Our starting design is a nanobody set against ribonuclease VapC from a Nitrospirota bacterium. Every structure and every shift in binding here comes from computation, and none has been checked by experiment.

The target: MNDYLLDSDVIIWFLRGKKEVVAFLKNLPKERLLGCSPLSIIEIKLGVRKGEEDATNQFFNALKIWEMDREIAEEAAGYIVSYRKKGIALDFVDATIAATCKLRNLTLLTYNSDHYPMQDIAKYKMPQLTM

The starting binder, numbered sequentially along its chain rather than by an antibody scheme: EVQLVESGGGLVQPGGSLRLSCAASGSISDVGALAWYRQAPGKGRELVAGINPLDYINYADSVKGRFTISRDNAKNTLYLQMNSLRPEDTAVYYCAFRDLLLGSPGPRIYWGQGTLVTVSS

Predicted complex (target, then binder):
Amino acid sequence: MNDYLLDSDVIIWFLRGKKEVVAFLKNLPKERLLGCSPLSIIEIKLGVRKGEEDATNQFFNALKIWEMDREIAEEAAGYIVSYRKKGIALDFVDATIAATCKLRNLTLLTYNSDHYPMQDIAKYKMPQLTM
Amino acid sequence: EVQLVESGGGLVQPGGSLRLSCAASGSISDVGALAWYRQAPGKGRELVAGINPLDYINYADSVKGRFTISRDNAKNTLYLQMNSLRPEDTAVYYCAFRDLLLGSPGPRIYWGQGTLVTVSS
């Protein structure tokens, strides 16, 4: 049973209090770690407003941070080159998140699953968002 | 507005047990952390036990195996079961809520007024 990696969009939905996302994440099995890429820290901190820094930091303190190393960087580059040959331009951040999931055996939680065309990573079927 | 009210403190002998309660009034968001802190005379306030925003539980090393944090969502109440109490556990115990909801104005942490626990032979 894999641990979980949260894409940036899921983290933002949680921090904005979207009920379906909050309930879903809190109901995941507690023996599994929830984590994120350090790239999600960058993406989210670029968007925080004044007075939101402490809340954001406290949330990241609750996650396992799956650090990027040379092995992950090389796998991400491999994804980008391979999909470019197929006419698909993978985003740098998405490729790195995918590589992290593959090499650390993590299941990806994202609402942007179409950004992750690779079939060698596990993607969780997320609950539907409501209005 | 959130108000936190602790109860259950008192005088107990070493090796005894107490159960602290923290009743929350007002609107507590689902995006936050709940915790017990304590402050001994002349010392700083320290984390004892917490339930993080994803409902994972952690304990200070000094209380692991002796204290248990829990909550009852129906009663909007946080608990601290304290067993095998020692004189060094003597402190005022505070309940805290840290609000992580983005877009909210105002303070990010709320404190109760505290309940005194005295462990003395």
């Amino acid at each position: 049973m894999n641990d979980y990696l949260l894409d940036s969009d899921v983290i933002i939905w949680f921090l904005r209090g979207k009920k379906e996302v909050v309930a879903f994440l809190k109901n995941l099995p507690k023996e599994r770690l929830l984590g994120c890429s350090p790239l999600s820290i960058i993406e989210i901190k670029l968007g925080v407003r004044k007075g939101e820094e402490d809340a954001t930091n406290q949330f990241f303190n609750a996650l396992k941070i799956w650090e990027m190393d040379r092995e992950i960087a090389e796998e991400a580059a491999g994804y980008i080159v391979s999909y470019r040959k197929k006419g698909i331009a993978l985003d740098f951040v998405d490729a790195t998140i995918a590589a992290t999931c593959k090499l650390r055996n993590l299941t990806l939680l994202t609402y942007n699953s179409d950004h992750y065309p690779m079939q060698d990573i596990a993607k969780y079927k997320m609950p539907q968002l409501t209005m | 507005e959130v108000q936190l009210v602790e109860s259950g403190g008192g005088l107990v002998q070493p090796g005894g047990s107490l159960r602290l309660s923290c009743a929350a009034s007002g609107s507590i968001s689902d995006v936050g952390a709940l915790a017990w802190y304590r402050q001994a005379p002349g010392k700083g306030r320290e984390l004892v036990a917490g339930i993080n925003p994803l409902d994972y539980i952690n304990y200070a090393d000094s209380v692991k195996g002796r204290f248990t944090i829990s909550r009852d969502n129906a009663k909007n109440t946080l608990y601290l079961q304290m067993n095998s109490l020692r004189p060094e556990d003597t402190a005022v115990y505070y309940c805290a809520f840290r609000d992580l909801l983005l877009g909210s104005p105002g303070p990010r942490i709320y404190w109760g007024q505290g309940t005194l626990v005295t462990v003395s032979s």

All three binder loops touch the target. In CDR1, V31 rests on target F14 and L15. In CDR2, L54 sits among target F14, L25, L34 and F59, while D55 forms a salt bridge with target K26. CDR3 lays L100, L101 and L102 across the target's helices, and its R98 pairs with target D54.

## Variant 1: L101E

When you put L101E into the binder, predicted affinity falls. Leucine packs on target R16, and glutamate keeps that contact and adds G17. You might expect a salt bridge with the arginine, but none appears, so we may be giving up nonpolar packing for an unpaired charge.

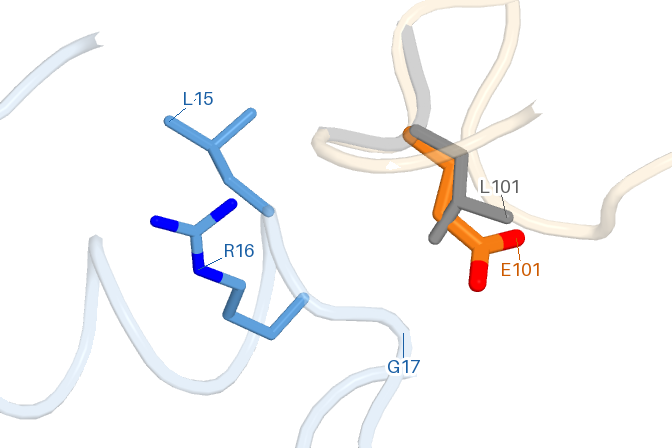
L101E beside target L15, R16 and G17, with the old side chain gray, the new one orange and target residues blue. These views use one predicted model apiece and draw its polar contacts as dashes; the description keeps to bonds found in a majority of the models.

## Variant 2: L100F and L102T

The L100F and L102T pair seems to hurt predicted binding badly. F100 touches the same target residues as leucine: A55, Q58 and F59. T102 keeps the backbone hydrogen bond to target L15 and adds another, but loses the packing on R16. Either edit could be responsible.

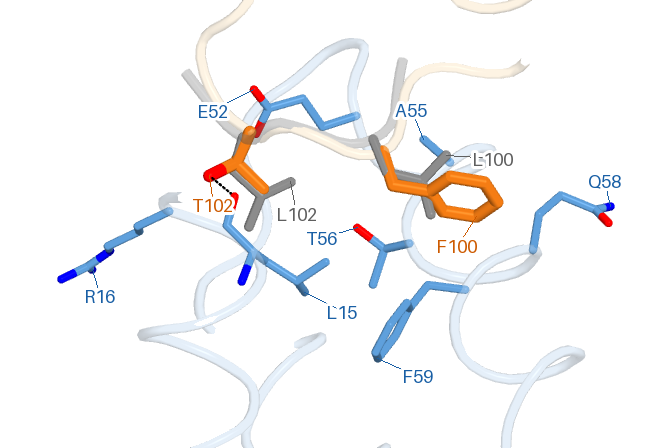
L100F and L102T with target L15, R16, E52, A55, Q58 and F59.

## Variant 3: L100F and L101E

Consider L100F with L101E, which worsens modelled binding sharply. Both positions keep their target partners, so the contacts don't explain it. But L101E alone costs less, which suggests the ring at 100 fits poorly where leucine does well.

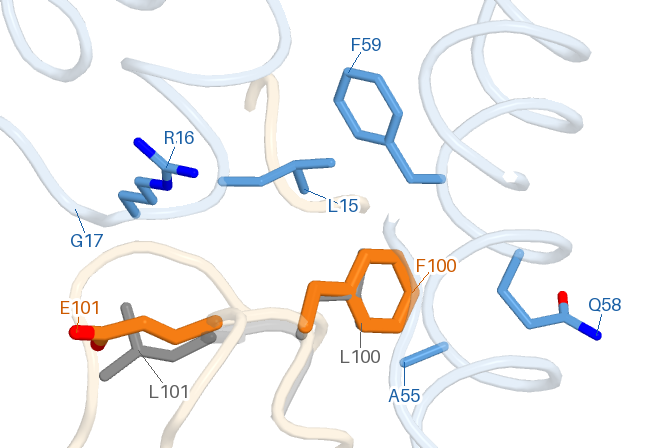
L100F and L101E with target R16, A55, Q58 and F59.

## Variant 4: N52D and Y56R

With N52D and Y56R installed, we have a superior binder by prediction, and it becomes the incumbent. Binder D52 packs on target A62, just as asparagine does. R56 keeps tyrosine's packing on target K30 and its hydrogen bond to the backbone of R32, and adds one to the backbone of P29. Arginine's multiple donors suit a loop's exposed carbonyls, though we can't divide the credit between the edits.

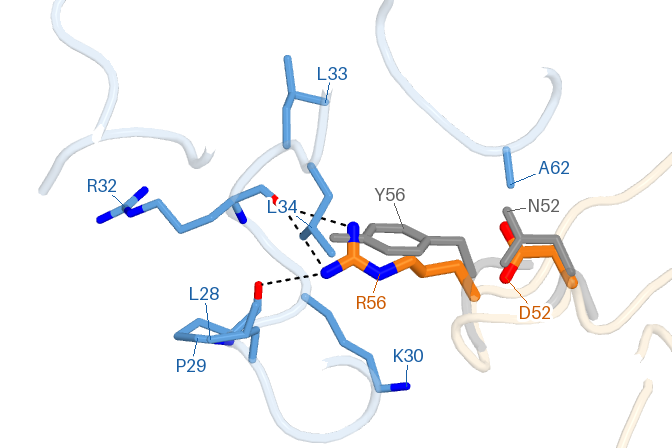
N52D and Y56R with target P29, K30, R32 and A62.

## Variant 5: L54F

Introduced into the binder, L54F leaves computed affinity about where it is. The ring keeps leucine's hydrophobic partners, reaches target A62 and L63, and gains a backbone hydrogen bond to K30. Meanwhile binder P53, L100 and L102 each lose a contact, perhaps cancelling the gain. The incumbent stays.

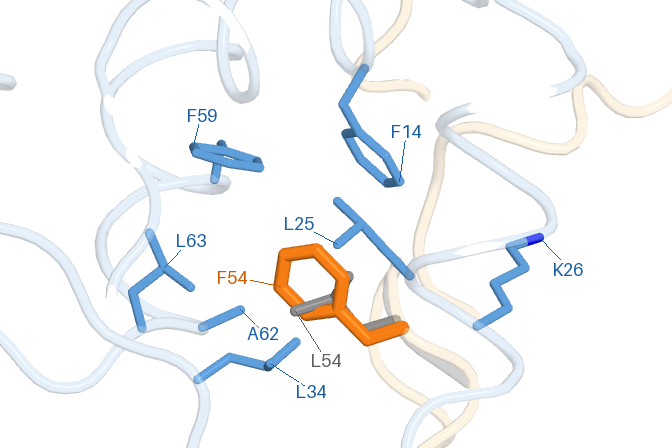
L54F among target F14, L25, L34, F59, A62 and L63.

## Variant 6: D30W and D52E

Should D30W and D52E be adopted, we expect the target to be held far more weakly. Binder position 30 bonds to target K26 through its backbone either way, so tryptophan's bulk buys nothing. The longer E52 in the binder only grazes target A62, and P53 loses target F59. The two effects can't be separated.

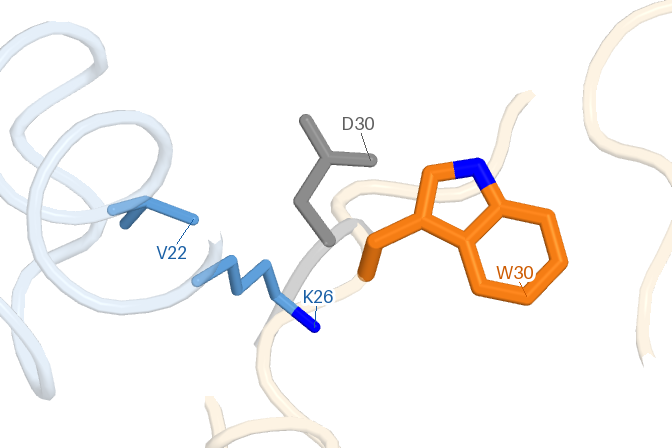
D30W near target V22 and K26.

## Variant 7: D52L

When you put in D52L alone, predicted affinity drops steeply. Leucine still packs on target A62, but its neighbours rearrange. Binder D55 gains a salt bridge to target K30 while losing its packing on K26, L54 trades target F59 for K26, and D30 loses its backbone bond. A short polar residue at 52 probably helps hold CDR2 in position.

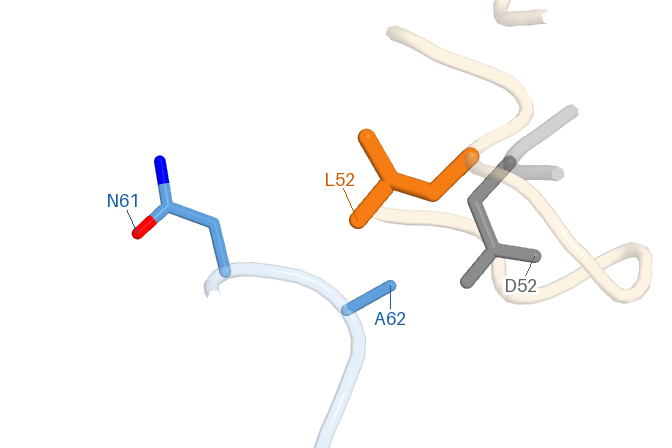
D52L beside target N61 and A62.

## Variant 8: R56Y and L101S

The R56Y and L101S combination seems to do heavy damage in the model. Returning to tyrosine removes the hydrogen bond to target P29. Serine merely brushes target L15, and neither it nor binder L102 packs on R16. Two patches thin out together, so neither edit takes sole blame.

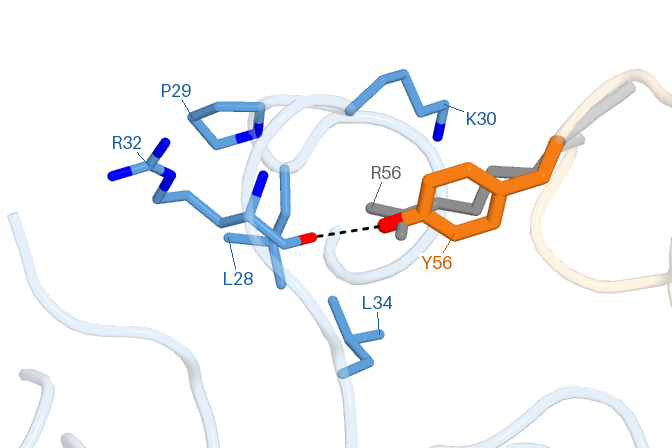
R56Y with target P29, K30 and R32.

## Variant 9: L54F and R98K

Consider L54F with R98K, which tends to leave predicted binding alone. F54 again extends to target A62 and L63. K98 still packs on target Q58 but gives up the salt bridge to target D54. Since L54F alone is also level, that bridge appears to be worth little. We keep neither edit.

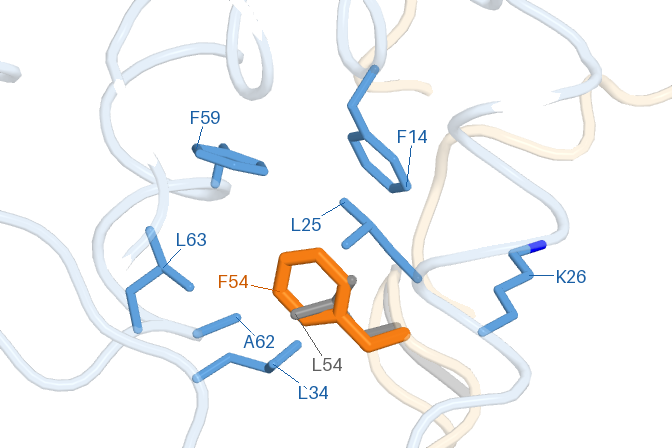
L54F surrounded by target F14, L25, L34, F59, A62 and L63.

## Variant 10: A33I and L54F

With A33I and L54F installed, the binder is predicted to be superior, and both edits enter the incumbent. F54 makes the broader contacts we have already seen. In CDR1, alanine has no steady target contact, and isoleucine just reaches target Q58. Because L54F alone is neutral, A33I seems to make the difference, by itself or together with the ring. So light a touch hardly explains why.

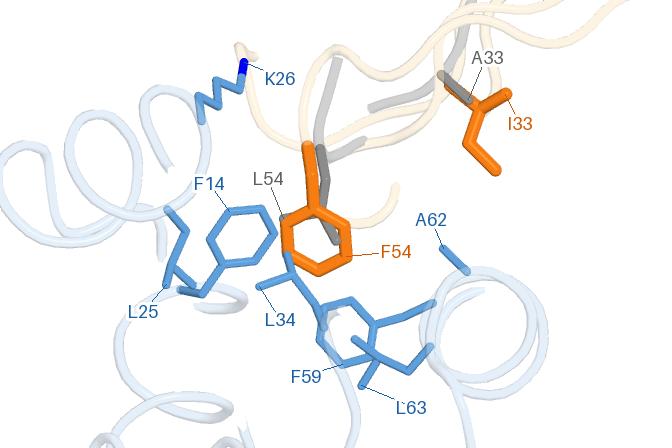
A33I and L54F, with target F14, L25, L34, F59, A62 and L63.

## Variant 11: V31M

Introduced into the binder, V31M leaves computed affinity severely compromised. Methionine keeps target F14 and L15 and adds G17 and V22, while binder D30 and P53 gain contacts with target K26. More contact, then, need not mean a better fit. Perhaps compact valine seats the loop in a way that a long, flexible chain cannot.

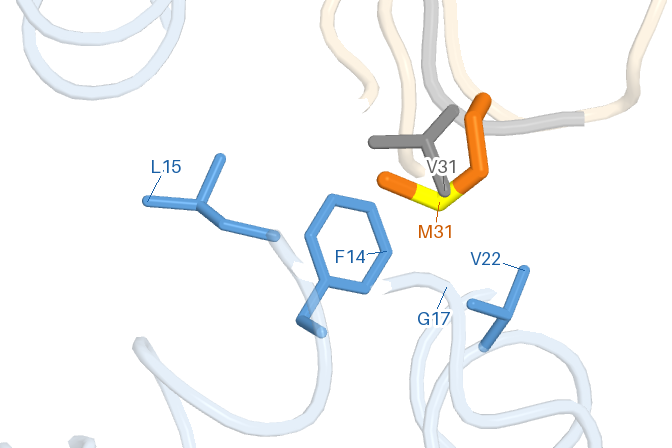
V31M with target F14, L15, G17 and V22.

## Variant 12: G103Y and R108L

Should G103Y and R108L be adopted, the modelled hold on the target weakens. Y103 keeps the backbone hydrogen bond to target E52 and adds packing on R49 and E52. L108 skims target G51, where arginine has no steady contact. The contacts show no loss, so CDR3 may miss either glycine's flexibility or arginine's charge.

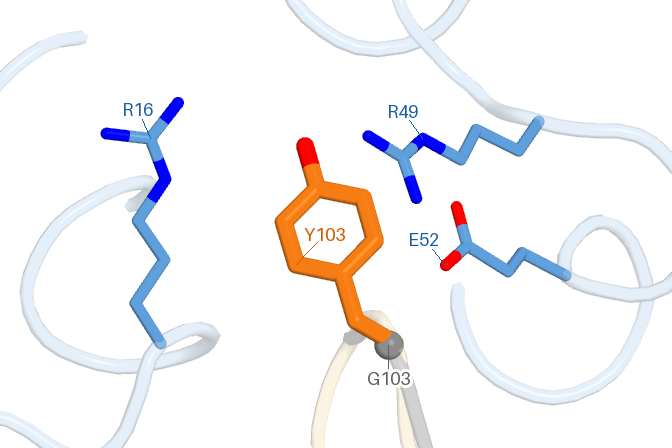
G103Y near target R16, R49 and E52.

## Variant 13: R98T

When you put R98T into the binder, predicted affinity rises, and we have a new incumbent. Going in, R98 only packs on target Q58, its salt bridge already gone. Threonine keeps that packing, hydrogen-bonds to Q58 and touches target A55. Binder I33 now packs on Q58 too, I109 meets target D54, and G103 bonds to target R49, although F54 and R56 each shed a contact. The shorter side chain plausibly lets the binder settle against this helix.

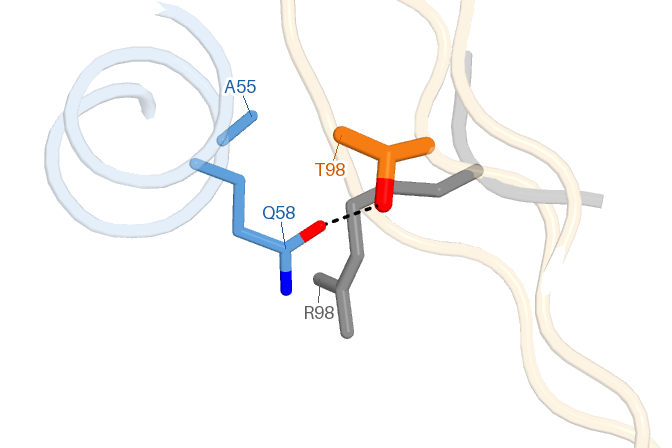
R98T against target A55 and Q58.

## Variant 14: D30Y and F54Y

The D30Y and F54Y pair seems to hurt predicted binding greatly. Y30 offers only the same backbone bond to target K26. Y54 keeps most of phenylalanine's partners but loses target F59. A hydroxyl may be unwelcome in so hydrophobic a site, but the ring at 30 could also be costly.

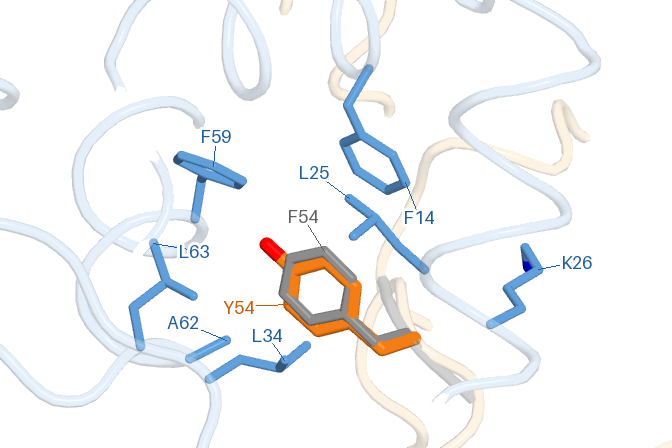
F54Y among target F14, L25, L34, F59 and L63.

## Variant 15: F54H and L101I

Consider F54H with L101I, which makes predicted binding far worse. The incumbent's F54 fills the hydrophobic site and its L101 rests on target R16, but this variant can't be placed reliably enough to compare contacts. Polar histidine in that site is a reasonable suspect, though isoleucine's branching could matter too.

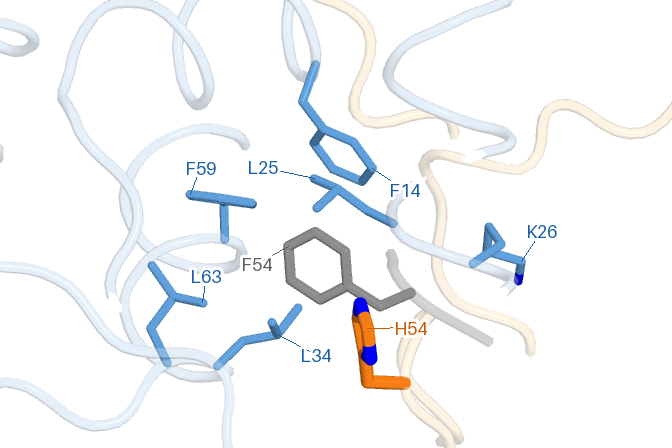
F54H with target F14, L25, L34, F59 and L63.

## What this target wants

The best design is variant 13, carrying A33I, N52D, L54F, Y56R and R98T. It is predicted to bind far better than the start, with a confidently modelled interface.

Its sequence: EVQLVESGGGLVQPGGSLRLSCAASGSISDVGILAWYRQAPGKGRELVAGIDPFDRINYADSVKGRFTISRDNAKNTLYLQMNSLRPEDTAVYYCAFTDLLLGSPGPRIYWGQGTLVTVSS

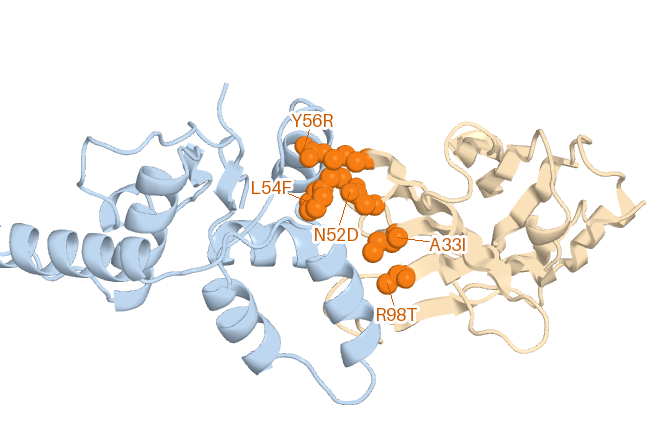
The final complex, with the target pale blue, the binder pale orange and the changed side chains as orange spheres.

The predictions favor a hydrophobic core: phenylalanine or leucine at binder 54 against target F14, L25, L34 and F59, compact V31 on target F14 and L15, and leucines at 100 to 102 across target F59, R16 and L15. Around target Q58 they favor a short hydrogen-bonding threonine at 98, with isoleucine at 33 alongside F54. In CDR2 they favor short, polar D52 together with R56, which reaches the backbone of the target's loop. D55 retains its salt bridge to target K26, though no variant tests it.

They disfavor methionine at 31, leucine at 52, glutamate at 101 and probably phenylalanine at 100. Polar rings at 54 and aromatics at 30 or 103 also fare poorly, but only in paired edits, so those warnings are less certain. Throughout, the predictions reward a side chain's fit more reliably than its reach.